The target is an acyl-CoA thioesterase from Comamonadaceae.

Target sequence: MTNRSAIELTDIVFPEHANHYGTLFGGNALMLMSKAAFLAARTFAKSDVVMASLGDAQFLAPVPVGHVLRLRAWVTRAGRSSLTVCVTGAAEPPDGEPRPSLKGLFEMVAVDGRGRPARMRNAYLPPLHTPHAPHTPHTNEELA

Starting minibinder sequence: SVFEEEIEKLEKLVDELFELAKTEPEAALDPLYKAWLEANRLFFSFLERGAPMEYIKRAVKAISRLKSKIREIEEAIENS

Backbone model:
């Protein structure tokens, strides 16, 4: 997997992970988003990573039992040791189009074995962002 | 509950390290970094174990508090 690729996770919503309305619990949705963000950040940094903050987690639509949940996570900004990872999720019914359901921004930091910020060997996201990124309110091409 | 005990222990440690940081900020850095790692571990542990959302939010708050304090101390050292 290259630093330009999104991490993709696919899951199906089973009843044991859903509330009594038949939709995915927010905690389980957050678990899946966090795993995706961690994998994207670790893959990009080629090192241990920790979360510095979790901002802007949004549950845009319910994720019903029986739908396929497709998550994508990718680094949108990178500094010397810091990363922003965008995670999106869409719920796909058996007979219809995927519906955007989840979005989150994870602030991650590459760390050494003592938990101190460590410079990443791949310090920058390339200025020409070749994977198509979801729309964001901020440009991601000028990270330092 | 077991989640309450775990998050209270972390929150108490954070408070104690913040007090240390008031008088000995450079001595507090390594313990603060270790607490930051522990807060991250607890966050993922809570998610994996299906903890109620209130405990997950408290873990996130602890992570944010620790990151902010570490940044504050590092900036103060840099400017001294």
């Amino acid at each position: 997997m290259t630093n330009r690729s999104a991490i993709e996770l696919t899951d199906i919503v089973f009843p044991e992970h859903a509330n009594h309305y038949g939709t995915l619990f927010g905690g389980n949705a957050l678990m899946l988003m966090s795993k995706a963000a961690f994998l994207a950040a670790r893959t990009f940094a080629k090192s241990d990573v920790v979360m510095a903050s979790l901002g802007d987690a949004q549950f845009l639509a319910p994720v019903p039992v029986g739908h396929v949940l497709r998550l994508r996570a990718w680094v949108t900004r990178a500094g010397r040791s810091s990363l922003t990872v965008c995670v999106t999720g869409a719920a796909e019914p058996p007979d219809g189009e995927p519906r955007p359901s989840l979005k989150g921004l994870f602030e991650m930091v590459a760390v050494d074995g003592r938990g101190r910020p460590a410079r990443m060997r791949n310090a920058y996201l390339p200025p020409l962002h070749t994977p198509h990124a979801p729309h964001t309110p901020h440009t991601n091409e000028e990270l330092a | 509950s077991v989640f309450e005990e775990e998050i209270e222990k972390l929150e108490k440690l954070v408070d104690e390290l913040f007090e240390l940081a008031k008088t000995e900020p450079e001595a507090a850095l390594d313990p603060l970094y270790k607490a930051w790692l522990e807060a991250n571990r607890l966050f993922f542990s809570f998610l994996e174990r299906g903890a109620p959302m209130e405990y997950i939010k408290r873990a996130v708050k602890a992570i944010s508090r620790l990151k902010s304090k570490i940044r504050e101390i590092e900036e103060a050292i840099e400017n001294s």

All structures and outcomes here are computed predictions, and none comes from an experiment.

## Asp30 to Glu

Is editing the binder's Asp30 to Glu harmful or helpful? Helpful, the prediction says, and the variant becomes the working design. Asp30, on helix 2, forms a salt bridge with target Arg116, whereas Glu30 here only grazes target Arg114 and Arg116. A longer acid may reach these arginines more easily, but such faint contacts do not explain the gain.

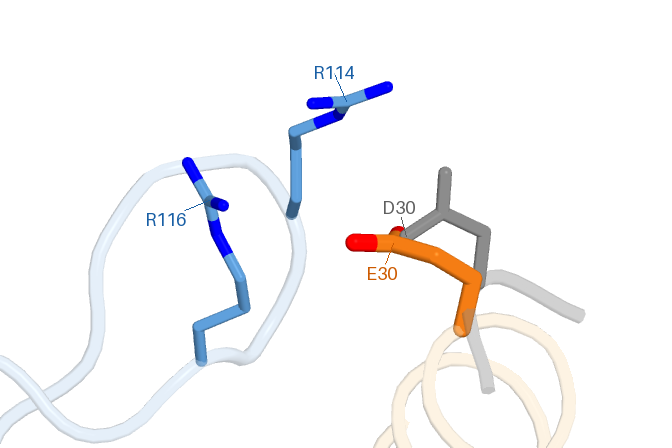
Asp30 to Glu beside target Arg114 and Arg116, with the old side chain gray, the new one orange and target residues blue. Each close-up shows one of several predicted models, with close polar atoms joined by dashes; the text counts only contacts that most of the models share.

## Phe43 to Tyr

Might Phe43 to Tyr make this a weaker binder? Not weaker; it is predicted to be stronger, in fact, and the edit is kept. Either ring at this helix 2 position rests against target Met51, but tyrosine also hydrogen-bonds to target Ser34. The hydroxyl probably helps by adding a polar contact while preserving the packing.

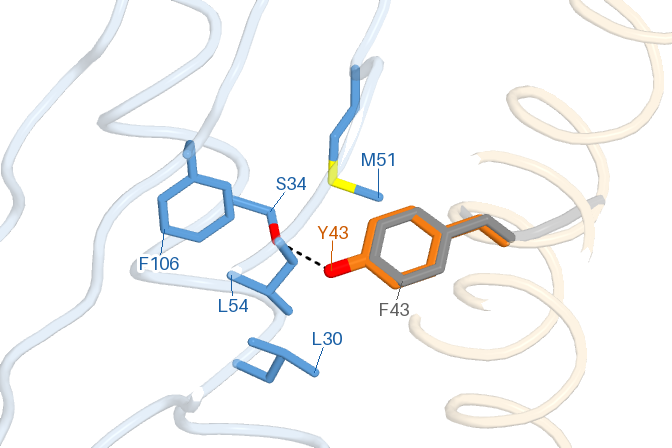
Phe43 to Tyr among target Leu30, Ser34, Met51, Leu54 and Phe106.

## Met53 to Thr

Can Met53 to Thr be regarded as beneficial for engaging the target? No, it is modelled as detrimental, so methionine stays. From helix 3, the binder's Met53 lies against target Gly26, while the shorter, branched threonine finds no lasting partner. The salt bridge from binder Glu30 to target Arg116, present in this modelling of the working design, also disappears. Either loss could contribute.

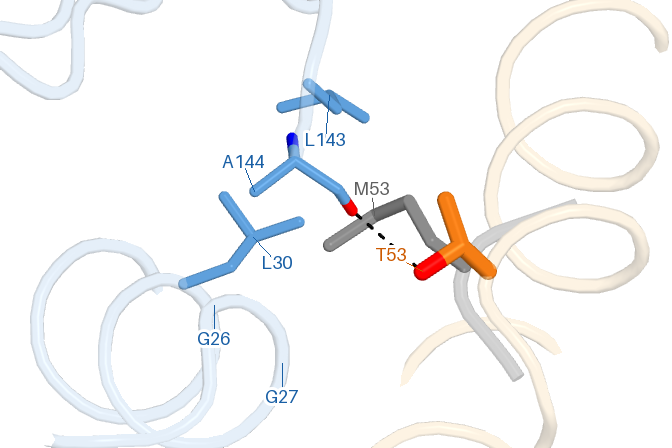
Met53 to Thr near target Gly26, Gly27 and Leu30.

## Glu30 to Gln

Should Glu30 to Gln go into an affinity-maturation round? No; it is expected to undermine binding. In this comparison the binder's Glu30 forms salt bridges with target Arg114 and Arg116. Glutamine instead leans on Arg114 and hydrogen-bonds to its backbone. Since the two side chains are similar in size, the negative charge is probably what suits this basic loop.

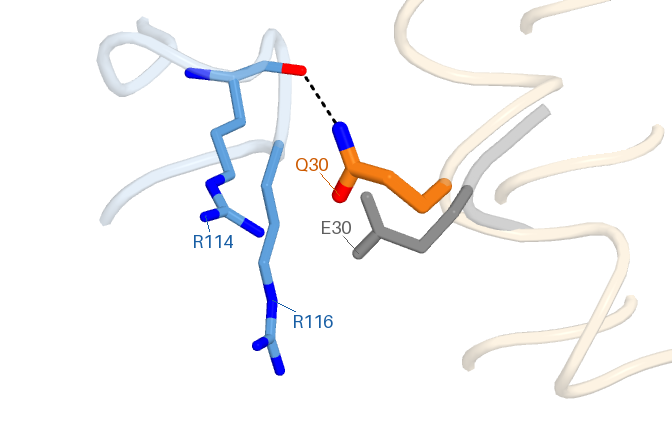
Glu30 to Gln beside target Arg114 and Arg116.

## Tyr43 to Pro

Does Tyr43 to Pro harm the binder or help it? It harms it severely, by this prediction. Tyrosine bonds to target Ser34 and covers target Met51, but the variant cannot be placed reliably on the target at all. Proline removes the ring and hydroxyl, and because it lacks a backbone NH, it may also distort helix 2.

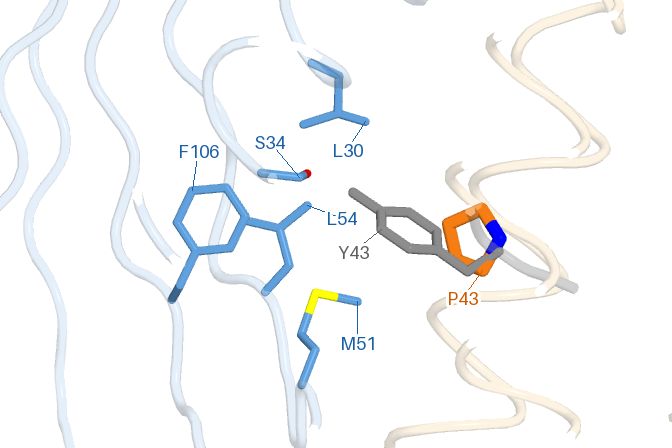
Tyr43 to Pro, overlaid on the working design's pose, with target Leu30, Ser34, Met51, Leu54 and Phe106.

## Glu30 to Asp

Would you expect Glu30 to Asp, a return to the starting residue, to weaken the binder? Yes, predicted binding is weaker, and glutamate remains. Aspartate pairs with target Arg116 but gives up glutamate's salt bridge to target Arg114. The charge is unchanged, which suggests that reach matters here too.

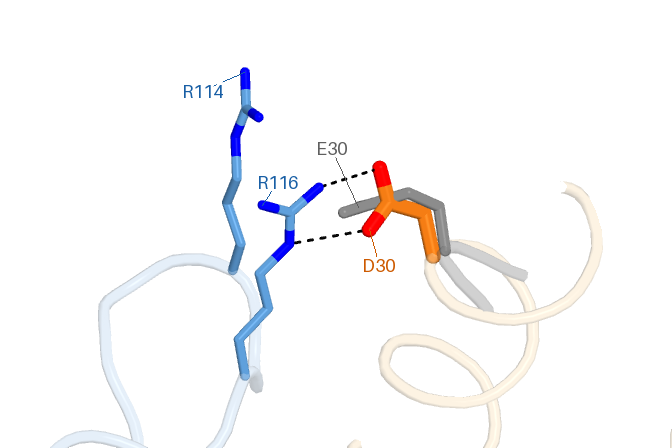
Glu30 to Asp beside target Arg114 and Arg116.

## Glu74 to Gln

Can we count Glu74 to Gln as a benefit to binding? No, it is computed to be inconsequential, and the working design keeps Glu74. Both residues, on binder helix 3, merely brush target Pro117. With no salt bridge to the target at stake, removing the charge presumably costs little.

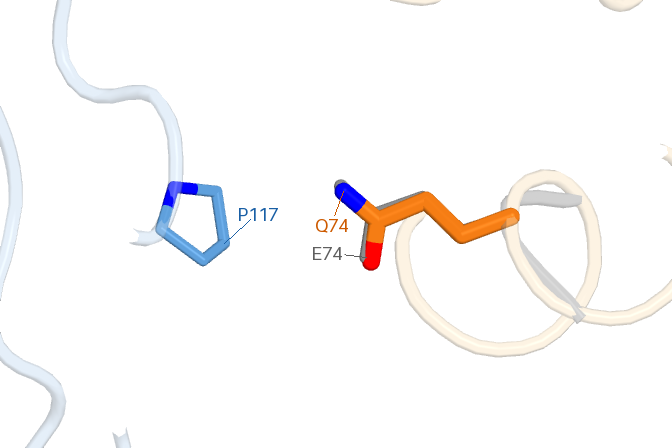
Glu74 to Gln near target Pro117.

## Leu47 to Asp

Does Leu47 to Asp belong in a round of affinity maturation? No; it is predicted to undermine binding badly. Leu47, on binder helix 2, nestles against Leu30 and Met31 of a target helix. With aspartate, no trustworthy bound arrangement emerges. A likely reason is the cost of stripping water from a charge to set it against nonpolar side chains.

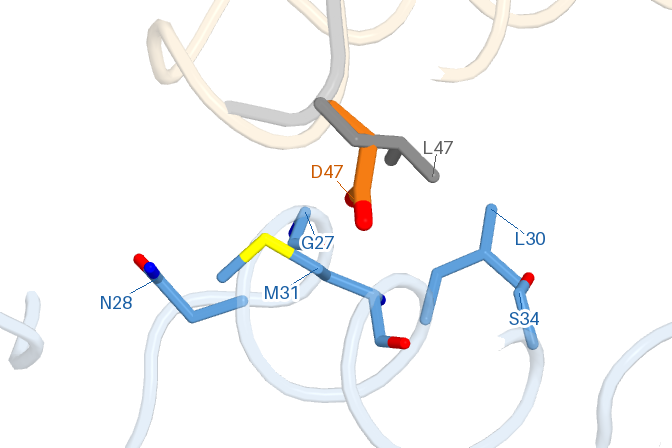
Leu47 to Asp, overlaid on the working design's pose, with target Gly27, Leu30, Met31 and Ser34.

## Ile56 to Tyr

Is Ile56 to Tyr helpful or harmful? Very harmful, according to the model. Ile56, on binder helix 3, only skims target Gly27 and Leu30. Tyrosine presses against both, and binder Phe44 gains contact with target Phe38. These added contacts do not explain the loss, though the bulky ring may disturb how the helices sit. More contact need not mean a better fit.

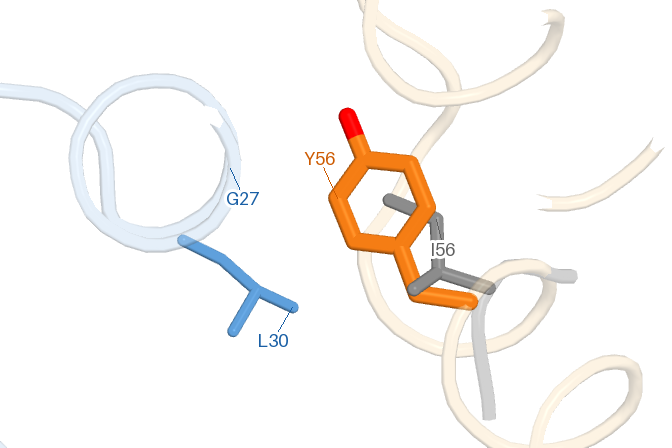
Ile56 to Tyr beside target Gly27 and Leu30.

## Ser64 to His

Can you tell whether Ser64 to His gives a weaker binder? It does, in the prediction, so serine stays. On binder helix 3, Ser64 makes glancing contact with target Ala52, and histidine adds only a light touch on target Ser53. The ring may be awkward beside this strand, but the contacts leave the cause open.

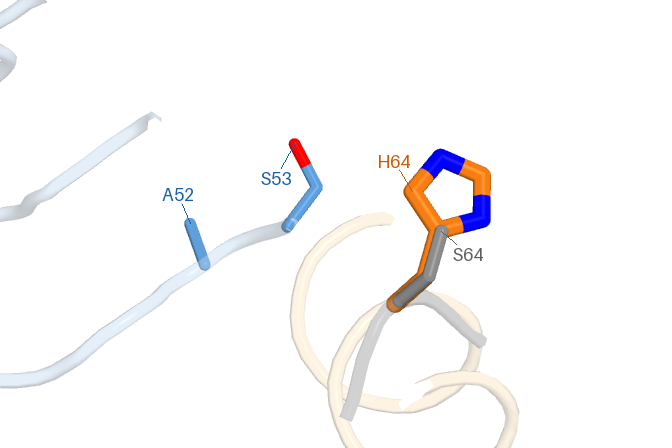
Ser64 to His near target Ala52 and Ser53.

## Ile63 to Val

Is Ile63 to Val beneficial for engagement of the target? No, its computed effect is detrimental. At this position on binder helix 3, both side chains sit against target Met51 and Ala52. The partners are the same, so we can only infer that valine, one carbon smaller, fills the space less snugly.

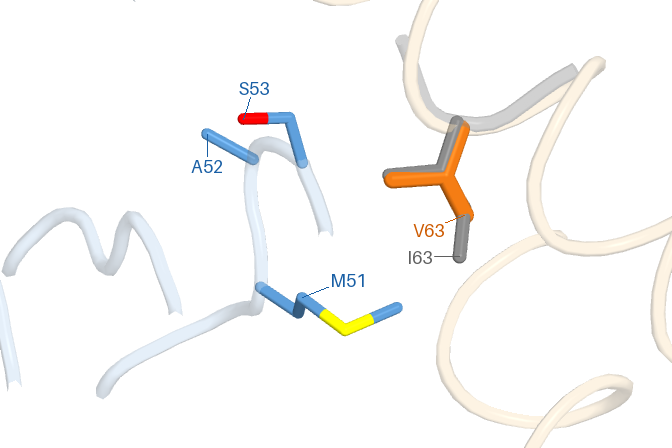
Ile63 to Val against target Met51, Ala52 and Ser53.

## Tyr43 to Lys

Should we take Tyr43 to Lys into affinity maturation? No; predicted binding falls sharply. Where the binder's tyrosine engages target Ser34 and Met51, the lysine variant finds no convincing way to dock. Lysine can donate hydrogen bonds, but a flexible, charged chain is probably a poor substitute for a flat ring against methionine.

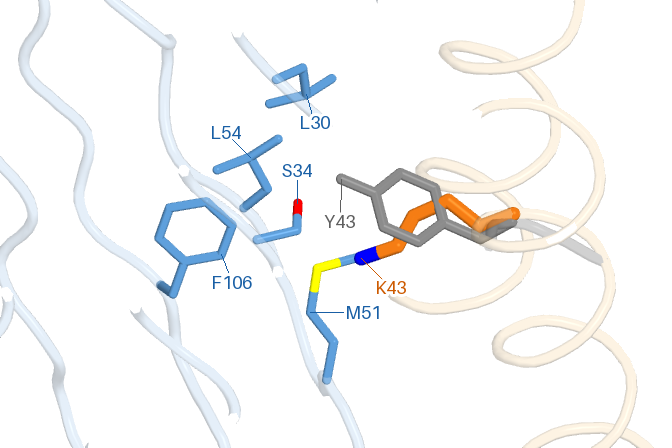
Tyr43 to Lys, overlaid on the working design's pose, with target Leu30, Ser34, Met51, Leu54 and Phe106.

## Lys67 to Tyr

Will Lys67 to Tyr hurt or help? It helps, as modelled, and joins Glu30 and Tyr43 in the working design. Lys67, on binder helix 3, contacts target Ala52, and tyrosine extends that packing to target Val109. Elsewhere, binder Trp36 gains a hydrogen bond to the backbone of target Met51 and contact with target Val111. Binder Leu37 picks up target Val50, while binder Tyr33 leaves target Gly115. An aromatic ring seems to suit these nonpolar strand residues, and may help helix 2 settle against them too.

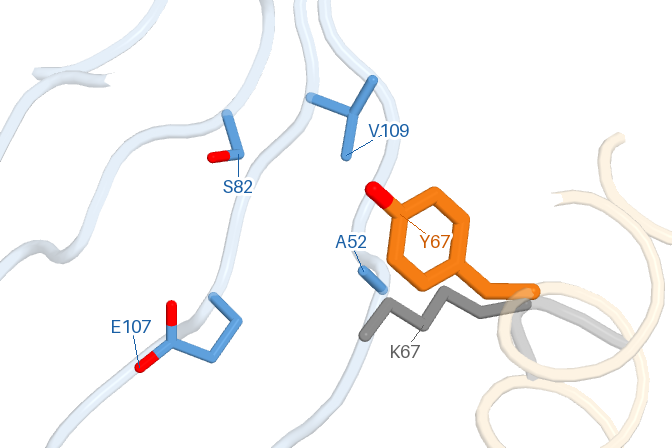
Lys67 to Tyr among target Ala52, Ser82, Glu107 and Val109.

## Leu37 to His

Might Leu37 to His weaken the binder's hold? It is predicted to be no weaker, just about equivalent, and leucine is retained. Leu37, on helix 2, touches target Val50 and Gly115. Histidine loses Val50 but stays against Gly115 and hydrogen-bonds to its backbone, so the new bond plausibly offsets the lost packing.

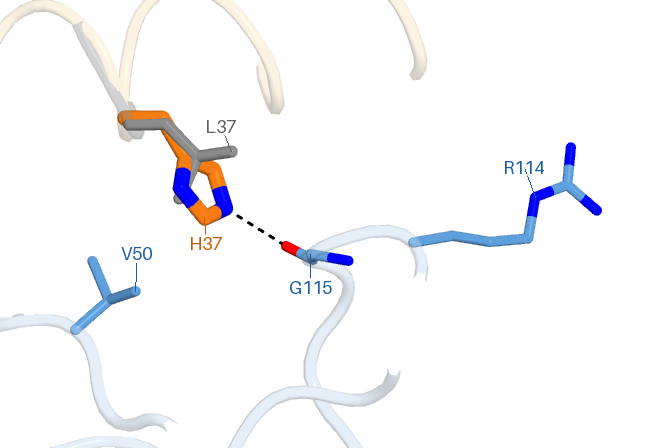
Leu37 to His near target Val50, Arg114 and Gly115.

## Ser64 to Ala

Can Ser64 to Ala be called beneficial for binding? No, it makes little predicted difference, and serine stays. Either residue on the binder lies just at the edge of contact with target Ala52 and Ser53. The hydroxyl appears dispensable, and the earlier histidine variant suggests that small size matters more.

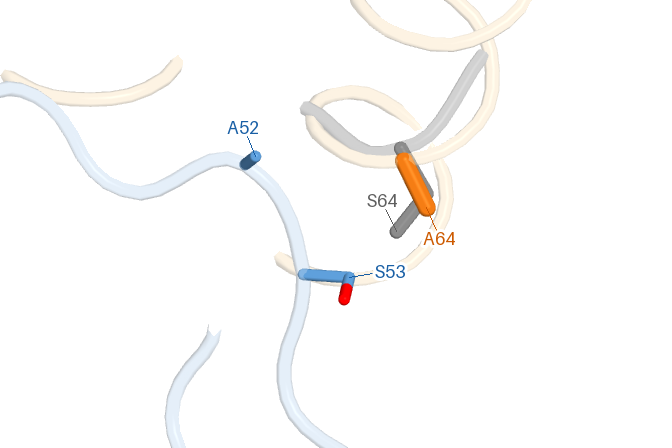
Ser64 to Ala near target Ala52 and Ser53.

## Phe44 to Asp

Does Phe44 to Asp merit a place in affinity maturation? No; it is expected to erode binding. Phe44, on binder helix 2, lies over target Ser34, whereas aspartate holds no consistent contact. Binder Tyr43 gains packing on that serine, but binder Trp36, Leu37 and Leu47 lose target Pro117, Val50 and Gly27, respectively. The ring may therefore help seat the whole helix.

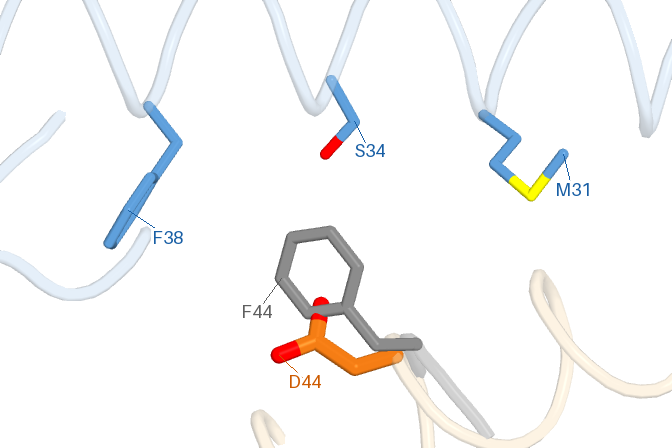
Phe44 to Asp beside target Met31, Ser34 and Phe38.

## Tyr43 to Val

Is Tyr43 to Val harmful or helpful? Harmful by a wide margin, the prediction says, so tyrosine stays. Valine keeps neither the hydrogen bond to target Ser34 nor the contact with target Met51. Binder Leu37 also loses target Val50, although binder Tyr33 regains target Gly115. Being nonpolar is apparently not enough, and valine is probably too short to span the gap.

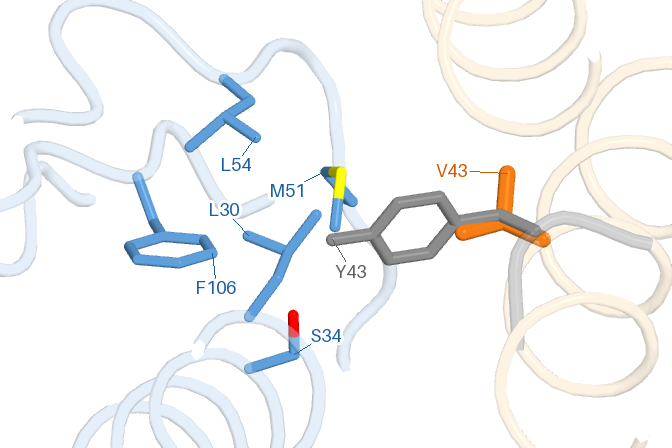
Tyr43 to Val among target Leu30, Ser34, Met51, Leu54 and Phe106.

## What the target wants

The best design combines Asp30 to Glu, Phe43 to Tyr and Lys67 to Tyr. It is predicted to be far better than the start, and its interface is modelled with confidence.

Final sequence: SVFEEEIEKLEKLVDELFELAKTEPEAALEPLYKAWLEANRLYFSFLERGAPMEYIKRAVKAISRLYSKIREIEEAIENS

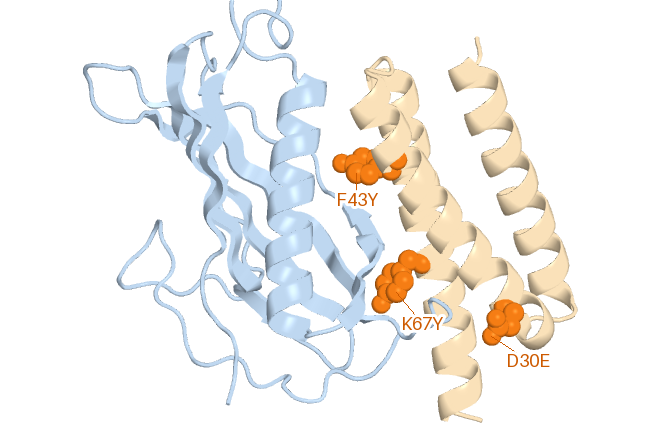
The final complex, with the target pale blue, the binder pale orange and the changed side chains Glu30, Tyr43 and Tyr67 as orange spheres.

So what do the predictions favor? Over the target's strand residues Met51, Ala52 and Val109, they favor substantial nonpolar or aromatic side chains: isoleucine at binder position 63 and tyrosine at 43 and 67, with Tyr43 also bonding to target Ser34. Along the target's helical surface, they prefer binder Phe44, Leu47 and Met53 to the replacements tried. Beside target Arg114 and Arg116, binder position 30 does best with glutamate, apparently for both charge and length. Binder Tyr33, Trp36 and Asn40 also line the modelled interface, and binder Glu78 pairs with target Arg80, but no variant tests these positions.

The predictions tolerate histidine at binder position 37, alanine at 64 and glutamine at 74. They argue against giving up the ring at 43, putting aspartate at 44 or 47, shortening 53 or 63, and adding bulky rings at 56 or 64.